The target is 2-isopropylmalate synthase, possibly just one domain of it.

Target sequence: MKFRSQVEPPEPMRGLEVPPEVVAALGGGARPPVTITVNGHSWKSRVAILRGRHLLGLSIANRRAAGVEIGEEVEVELELDTEPRVVAEPPDFARALDDDPLARAAYDDLTQSRKREHVRAVESAKKPETRRRRIEKVIATLRG

Starting minibinder: ESIEDEIERLEDLLMEEGDAKAGYKLFKKIAKKFKREYKLEPEELEGLKKYGKKAKKAAKKKHFSKDLIQEIIYVLGNLNDQ

Predicted structure:
Amino acid sequence: MKFRSQVEPPEPMRGLEVPPEVVAALGGGARPPVTITVNGHSWKSRVAILRGRHLLGLSIANRRAAGVEIGEEVEVELELDTEPRVVAEPPDFARALDDDPLARAAYDDLTQSRKREHVRAVESAKKPETRRRRIEKVIATLRG
Amino acid sequence: ESIEDEIERLEDLLMEEGDAKAGYKLFKKIAKKFKREYKLEPEELEGLKKYGKKAKKAAKKKHFSKDLIQEIIYVLGNLNDQ
């Protein structure tokens, strides 16, 4: 997807604002992982939300590599970063998620850190009854 | 754990769990990793110092505002971008 944005000064934050309609059209949620291209230079990031605005970070290194200056209006090409960050799901946990479409959708939207926490809670159970109850608790939490 | 993973955990600690003390401790760990393992520009070092002071103050008050959390995560994410 392509849009124009002005390179912002470091205060409040150096970056590129993304129109809300562009974020919606990407289809990856409010803070999707993305590949950003400006002037033929590409880098990976995640859409940030700051004071109700969607921003793309523009580090000093990436600004120099793209050859852009603060205040310059640039064309931004933005695409979803489709490389999945996979947290392995125990088979019984995966089945429980798959059996509950709402819980599955909520789980898939979690950060990798939150996914790991749920997997750790399930896997740390030593007794099958405890493991089953923890899975049920996670499912209920995701729906709630 | 990767710096990306630690930044995600920091956001969870501050935004979702509201654990200011644990969040500040993790912020310091992440900042130290950047200073040690990355070649930071002077402007980037000043940014880490600025947010270090703000994070310390917020931890003493046991409260990080939503705006401050978003600023911290944004700054750290920008340092980690490739």

Every structure here is computed, and every gain, loss or tie is an estimate rather than a measurement.

## Design 1

Glu16Asp with Glu41Ile is predicted to weaken binding. The binder's Glu41, in a loop, lies against the target's Ile60 and forms a salt bridge with its Arg64. Isoleucine keeps the packing but cannot pair with arginine, the likely cost. Position 16 only grazed the target.

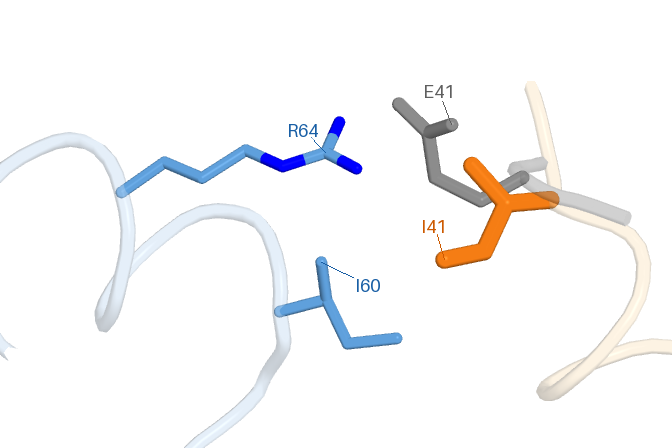
Glu41Ile near Ile60 and Arg64, with the old side chain gray, the new one orange and target residues blue. Each close-up shows one of several predicted models, with close polar atoms joined by dashes; the description keeps to bonds found in a majority of the models.

## Design 2

With Glu41Asp and Asn78Asp, predicted affinity decreases. Asp41 retains the charge but loses the target's Arg64, probably because it is too short. On binder helix 4, Asp78 trades packing against target Gly57 for a salt bridge to Arg14, while helix 1 loses several polar contacts.

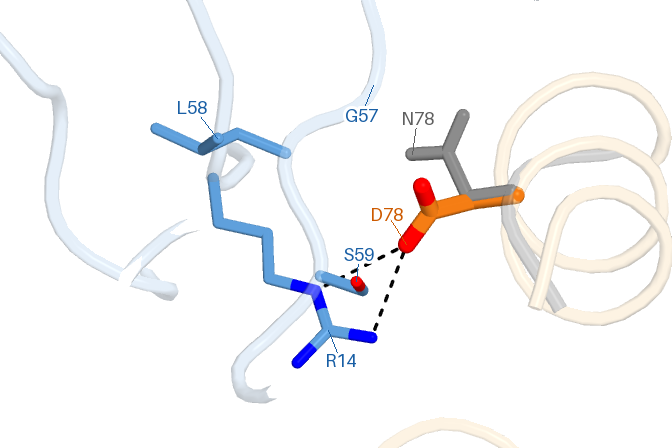
Asn78Asp with target Arg14, Gly57, Leu58 and Ser59.

## Design 3

Glu71Met plus Asp81Asn comes out behind in the prediction. Both remove a charge from helix 4. Met71 packs against target Pro12 and Leu50 but gives up the Arg51 salt bridge. Asn81 loses the hydrogen bond to target Ser45, bonding instead to Asn62 through its backbone. Either loss could matter.

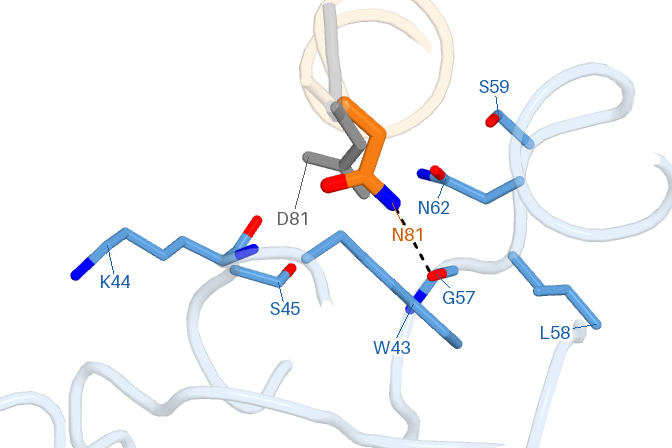
Asp81Asn near target Ser45 and Asn62.

## Design 4

Glu11Trp and Glu37Lys increase predicted affinity, and this becomes the working design. On helix 1, Trp11 replaces a salt bridge to target Arg31 with packing, a natural role for an aromatic ring beside arginine. The binder's Glu8 takes over that salt bridge and also packs against Arg46. Position 37, previously without a steady contact, now pairs with target Asp109. The mutations' shares cannot be separated.

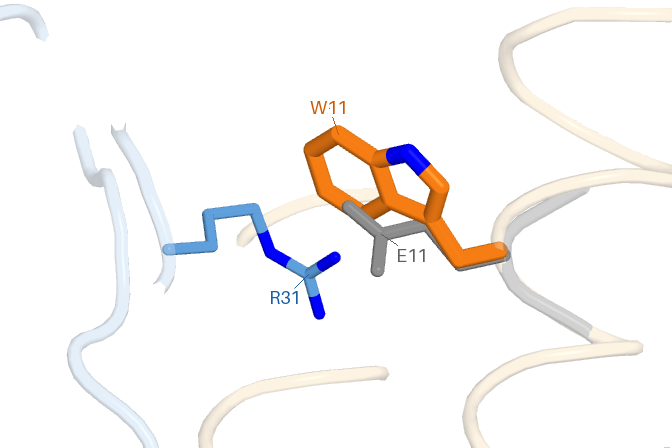
Glu11Trp beside target Arg31.

## Design 5

The combination of Glu8Leu, Glu43Asp, Gln70Tyr and Asp81Glu falls far behind in the prediction. The binder cannot be placed reliably, so only the old contacts offer clues. Glu8 paired with target Arg31 and Arg46, which leucine cannot do. Glu43 paired with Arg14, Gln70 bonded to Arg51's backbone, and Asp81 to Ser45.

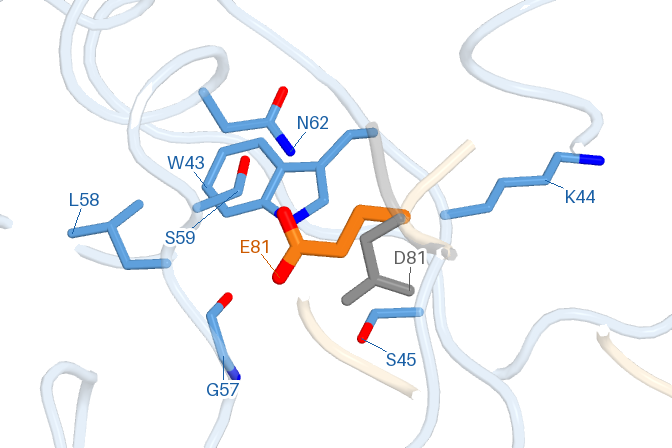
Asp81Glu overlaid on the earlier pose, near target Trp43, Ser45 and Asn62.

## Design 6

Asn80Gln with Asp81Gly is inferior by the score. Position 80 hardly touched the target, so suspicion falls on 81. Glycine preserves the backbone bond to target Asn62 but has no side chain to pack against Trp43 or bond to Ser45. It also tends to destabilize helices.

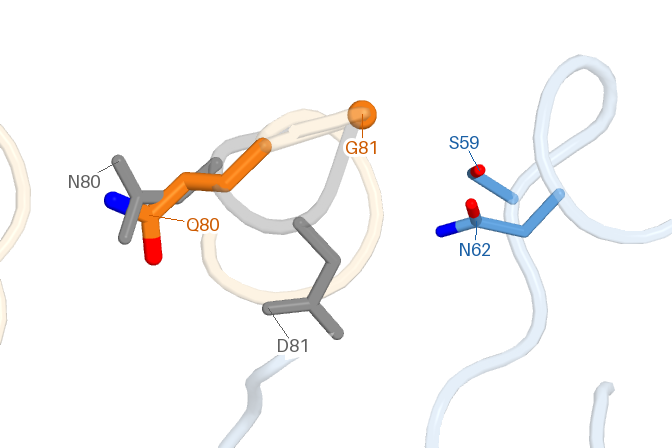
Asp81Gly and Asn80Gln with target Ser59 and Asn62.

## Design 7

Gln70Glu and Gln82Asn are predicted to strengthen binding, and both join the working design. Glu70 keeps glutamine's packing against target Ile49 and Leu50 and its hydrogen bond to Arg51's backbone. The added negative charge may suit this arginine-rich surface. At the binder's C-terminus, residue 82 switches its hydrogen bond from target Arg114 to Ser59. Either mutation could supply the gain.

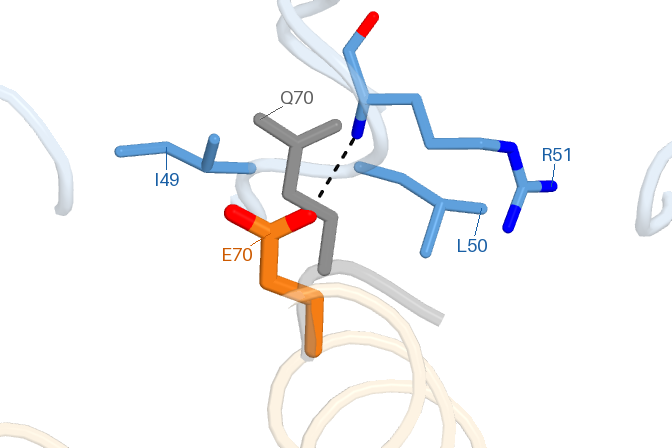
Gln70Glu beside target Ile49, Leu50 and Arg51.

## Design 8

Predicted affinity drops sharply with Glu4Gln, Asp67Leu, Glu71His and Asp81Trp. Gln4 loses salt bridges to target Arg46 and Arg85, and His71 loses the one to Arg51, although Leu67 still packs there. Bulky Trp81 leaves Trp43 and Ser45 for Ala61 and Asn62, and the binder shifts. Stripping so much acid from a basic interface is a plausible cause.

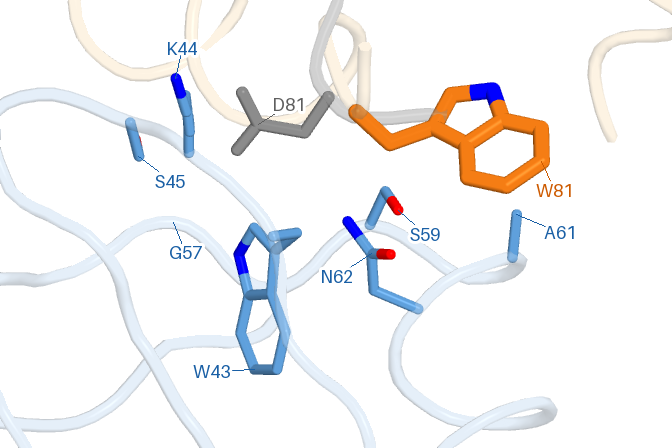
Asp81Trp among target Trp43, Ser45, Ala61 and Asn62.

## Design 9

Glu46Arg with Asp67Glu leaves predicted affinity about the same, so neither is kept. Binder position 46 has no steady target contact either way. The longer Glu67 adds a salt bridge to its packing against target Arg51, yet the design gains nothing evident.

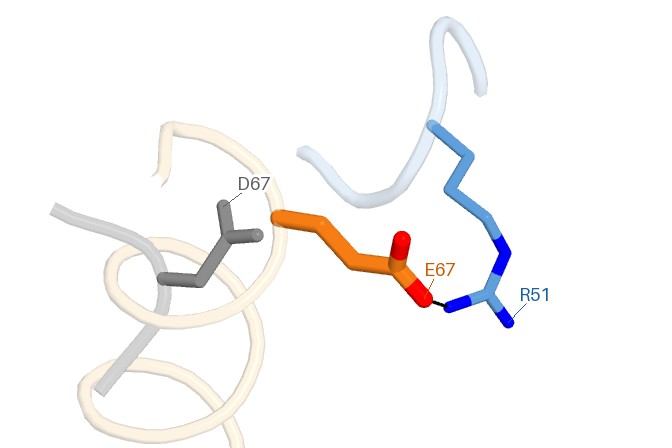
Asp67Glu beside target Arg51.

## Design 10

Together, Asp12Glu, Glu43Ile, Glu44Asp and Glu70Tyr are far inferior by the score. Tyr70 still touches target Ile49 but loses Leu50 and the Arg51 backbone bond, and the binder's Asp67 also leaves Arg51. Asp44 swaps packing on Ile60 for a salt bridge to Arg14, Glu12 gains Thr111, and position 43 remains marginal. The losses around Arg51 may outweigh the new contacts.

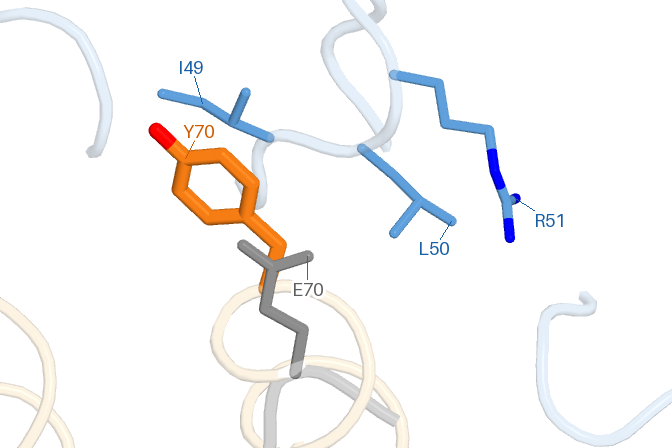
Glu70Tyr beside target Ile49, Leu50 and Arg51.

## Design 11

Glu41Leu and Asp81Met are predicted to weaken binding. Like the earlier replacements at 41, leucine keeps target Ile60 but loses Arg64. Met81 packs against Trp43, Ser45, Gly57 and Leu58, but its hydrogen bonds disappear, as does binder Asn82's bond to Ser59. Hydrophobic contact seems a poor substitute for these polar links.

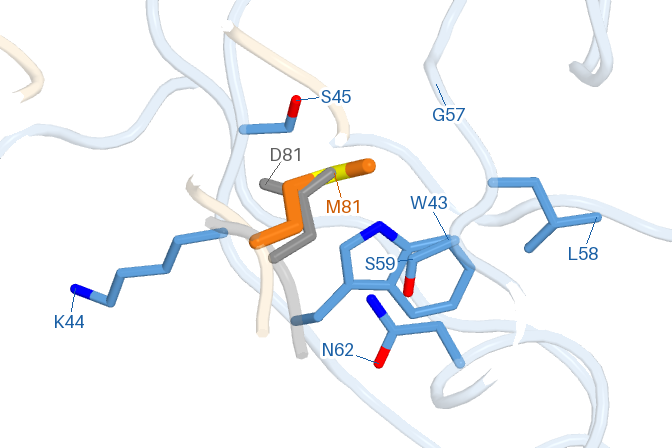
Asp81Met near target Trp43, Ser45, Gly57 and Leu58.

## Design 12

Glu8Lys with Asp81Glu brings a large decrease in predicted affinity. Lys8 puts a positive charge where glutamate paired with target Arg31 and Arg46, and now only brushes Arg46. Glu81 keeps the Ser45 bond and, though losing Asn62, adds bonds to the backbone of Gly57 and Ser59. The charge reversal therefore looks the likelier cause.

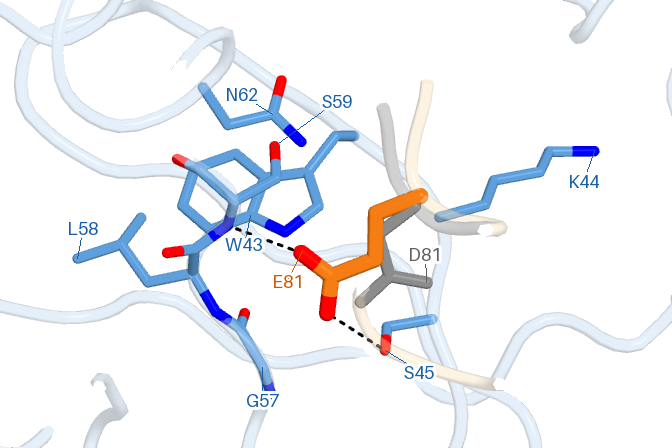
Asp81Glu near target Ser45, Gly57 and Ser59.

## Design 13

Glu6Gln, Gly47Ala, Lys62Arg and Asp67Glu come out ahead in the prediction and enter the working design. Their own contacts explain little: binder residues 6 and 62 have no steady partner, Ala47 grazes target Met13, and Glu67 packs against Arg51 as aspartate did. Alanine may stabilize helix 3. Elsewhere, binder Glu43, Glu71 and Asn78 gain contacts with Ile60, Pro12 and Arg14's backbone, respectively.

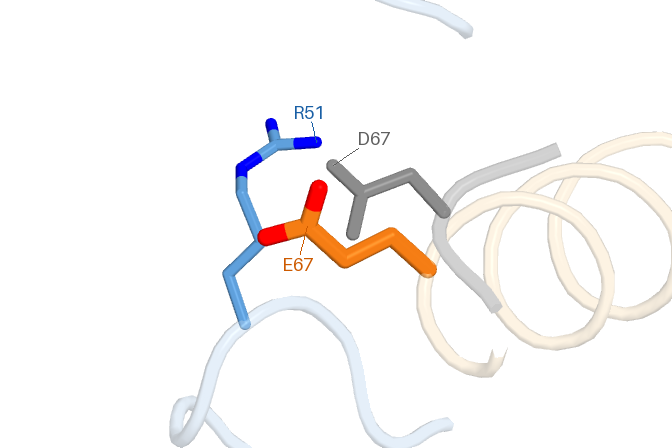
Asp67Glu beside target Arg51.

## Design 14

Predicted affinity decreases with Asp5Glu and Glu8Asp. Glu5 packs more closely against target Arg116. Asp8 keeps the Arg46 salt bridge but loses its packing there and the bridge to Arg31, suggesting that position 8 needs length as well as charge.

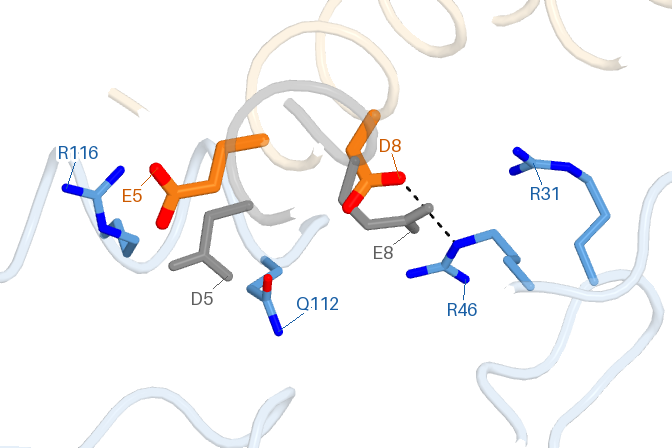
Glu8Asp and Asp5Glu with target Arg31, Arg46, Gln112 and Arg116.

## Design 15

The set Glu1Met, Trp11Glu, Phe34Leu and Tyr74Phe is inferior by the score. Phe74 keeps tyrosine's packing against target Pro12, Met13, Ala48, Leu55 and Gly57, but without the hydroxyl it loses the bonds to the backbone of Met13, Arg14 and Gly15. Glu11 reclaims Arg31, while binder Glu8 loses both Arg31 and Arg46. Either disruption could be responsible, whereas positions 1 and 34 make little or no target contact.

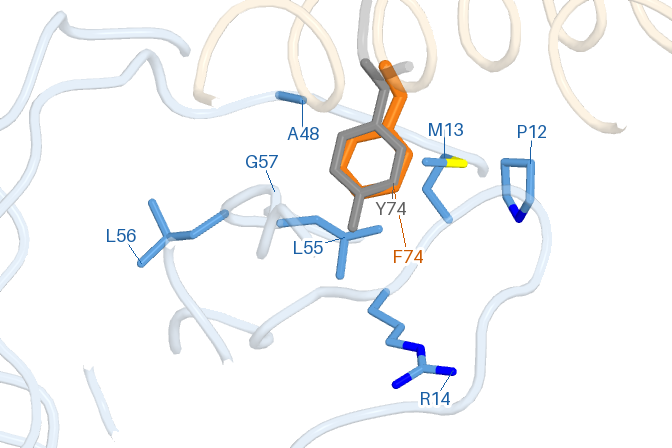
Tyr74Phe among target Pro12, Met13, Arg14, Ala48, Leu55 and Gly57.

## Design 16

Tyr51Gly with Tyr74Lys is predicted to weaken binding greatly, and no reliable pose emerges. Binder Tyr51 packed against target Pro12, and glycine removes that support from helix 3. Lysine at 74 probably suits the largely nonpolar site poorly, replacing a well-packed ring with a flexible, charged chain.

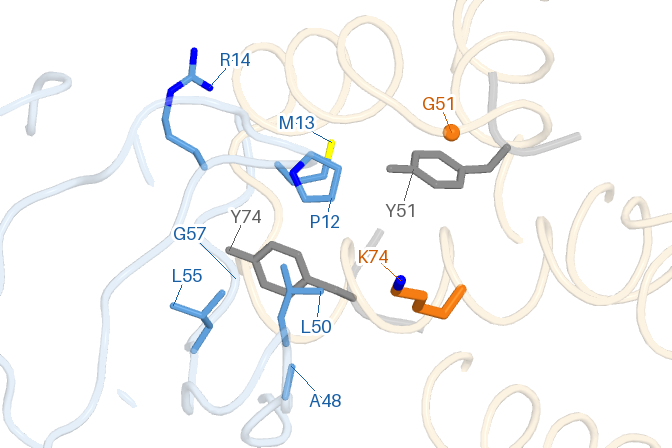
Tyr74Lys and Tyr51Gly overlaid on the earlier pose, near target Pro12, Met13 and Leu55.

## What the target wants

Design 13 is the best overall, far ahead of the start in the prediction and with a confidently modelled interface. It carries Glu6Gln, Glu11Trp, Glu37Lys, Gly47Ala, Lys62Arg, Asp67Glu, Gln70Glu and Gln82Asn.

Final sequence: ESIEDQIERLWDLLMEEGDAKAGYKLFKKIAKKFKRKYKLEPEELEALKKYGKKAKKAAKKRHFSKELIEEIIYVLGNLNDN

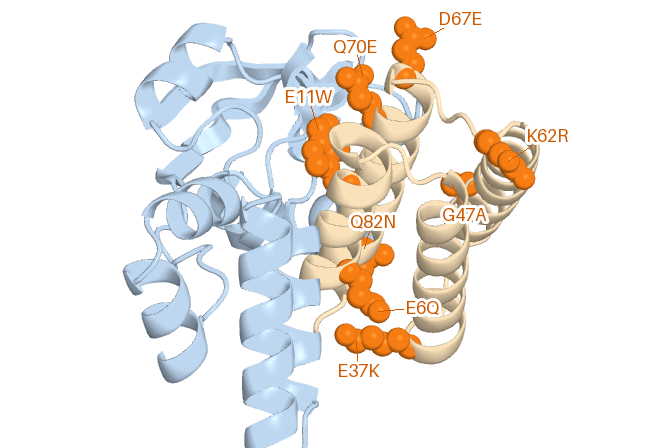
The final complex, with the target pale blue, the binder pale orange and mutated side chains as orange spheres.

Because mutations always came in groups, preferences at single positions are inferences. The predictions favor tyrosine at binder position 74, its ring against the target's patch around Met13 and Leu55 and its hydroxyl reaching backbone. Binder Tyr51, Val75 and Asn78 add packing nearby.

Around this center, they favor glutamates long enough to meet the target's arginines: Glu8 for Arg31 and Arg46, Glu41 for Arg64, and Glu71 for Arg51. Trp11 against Arg31 and Glu70 against Ile49 and Leu50 also belong to improved designs. At the binder's tail, small polar residues fit, with Asp81 bonding to target Ser45 and Asn82 to Ser59.

The predictions argue against shortening, neutralizing or reversing the acids at 8 and 41, placing tyrosine at 70, replacing Tyr74, or making 81 hydrophobic or glycine. An extra salt bridge does not by itself ensure a predicted gain.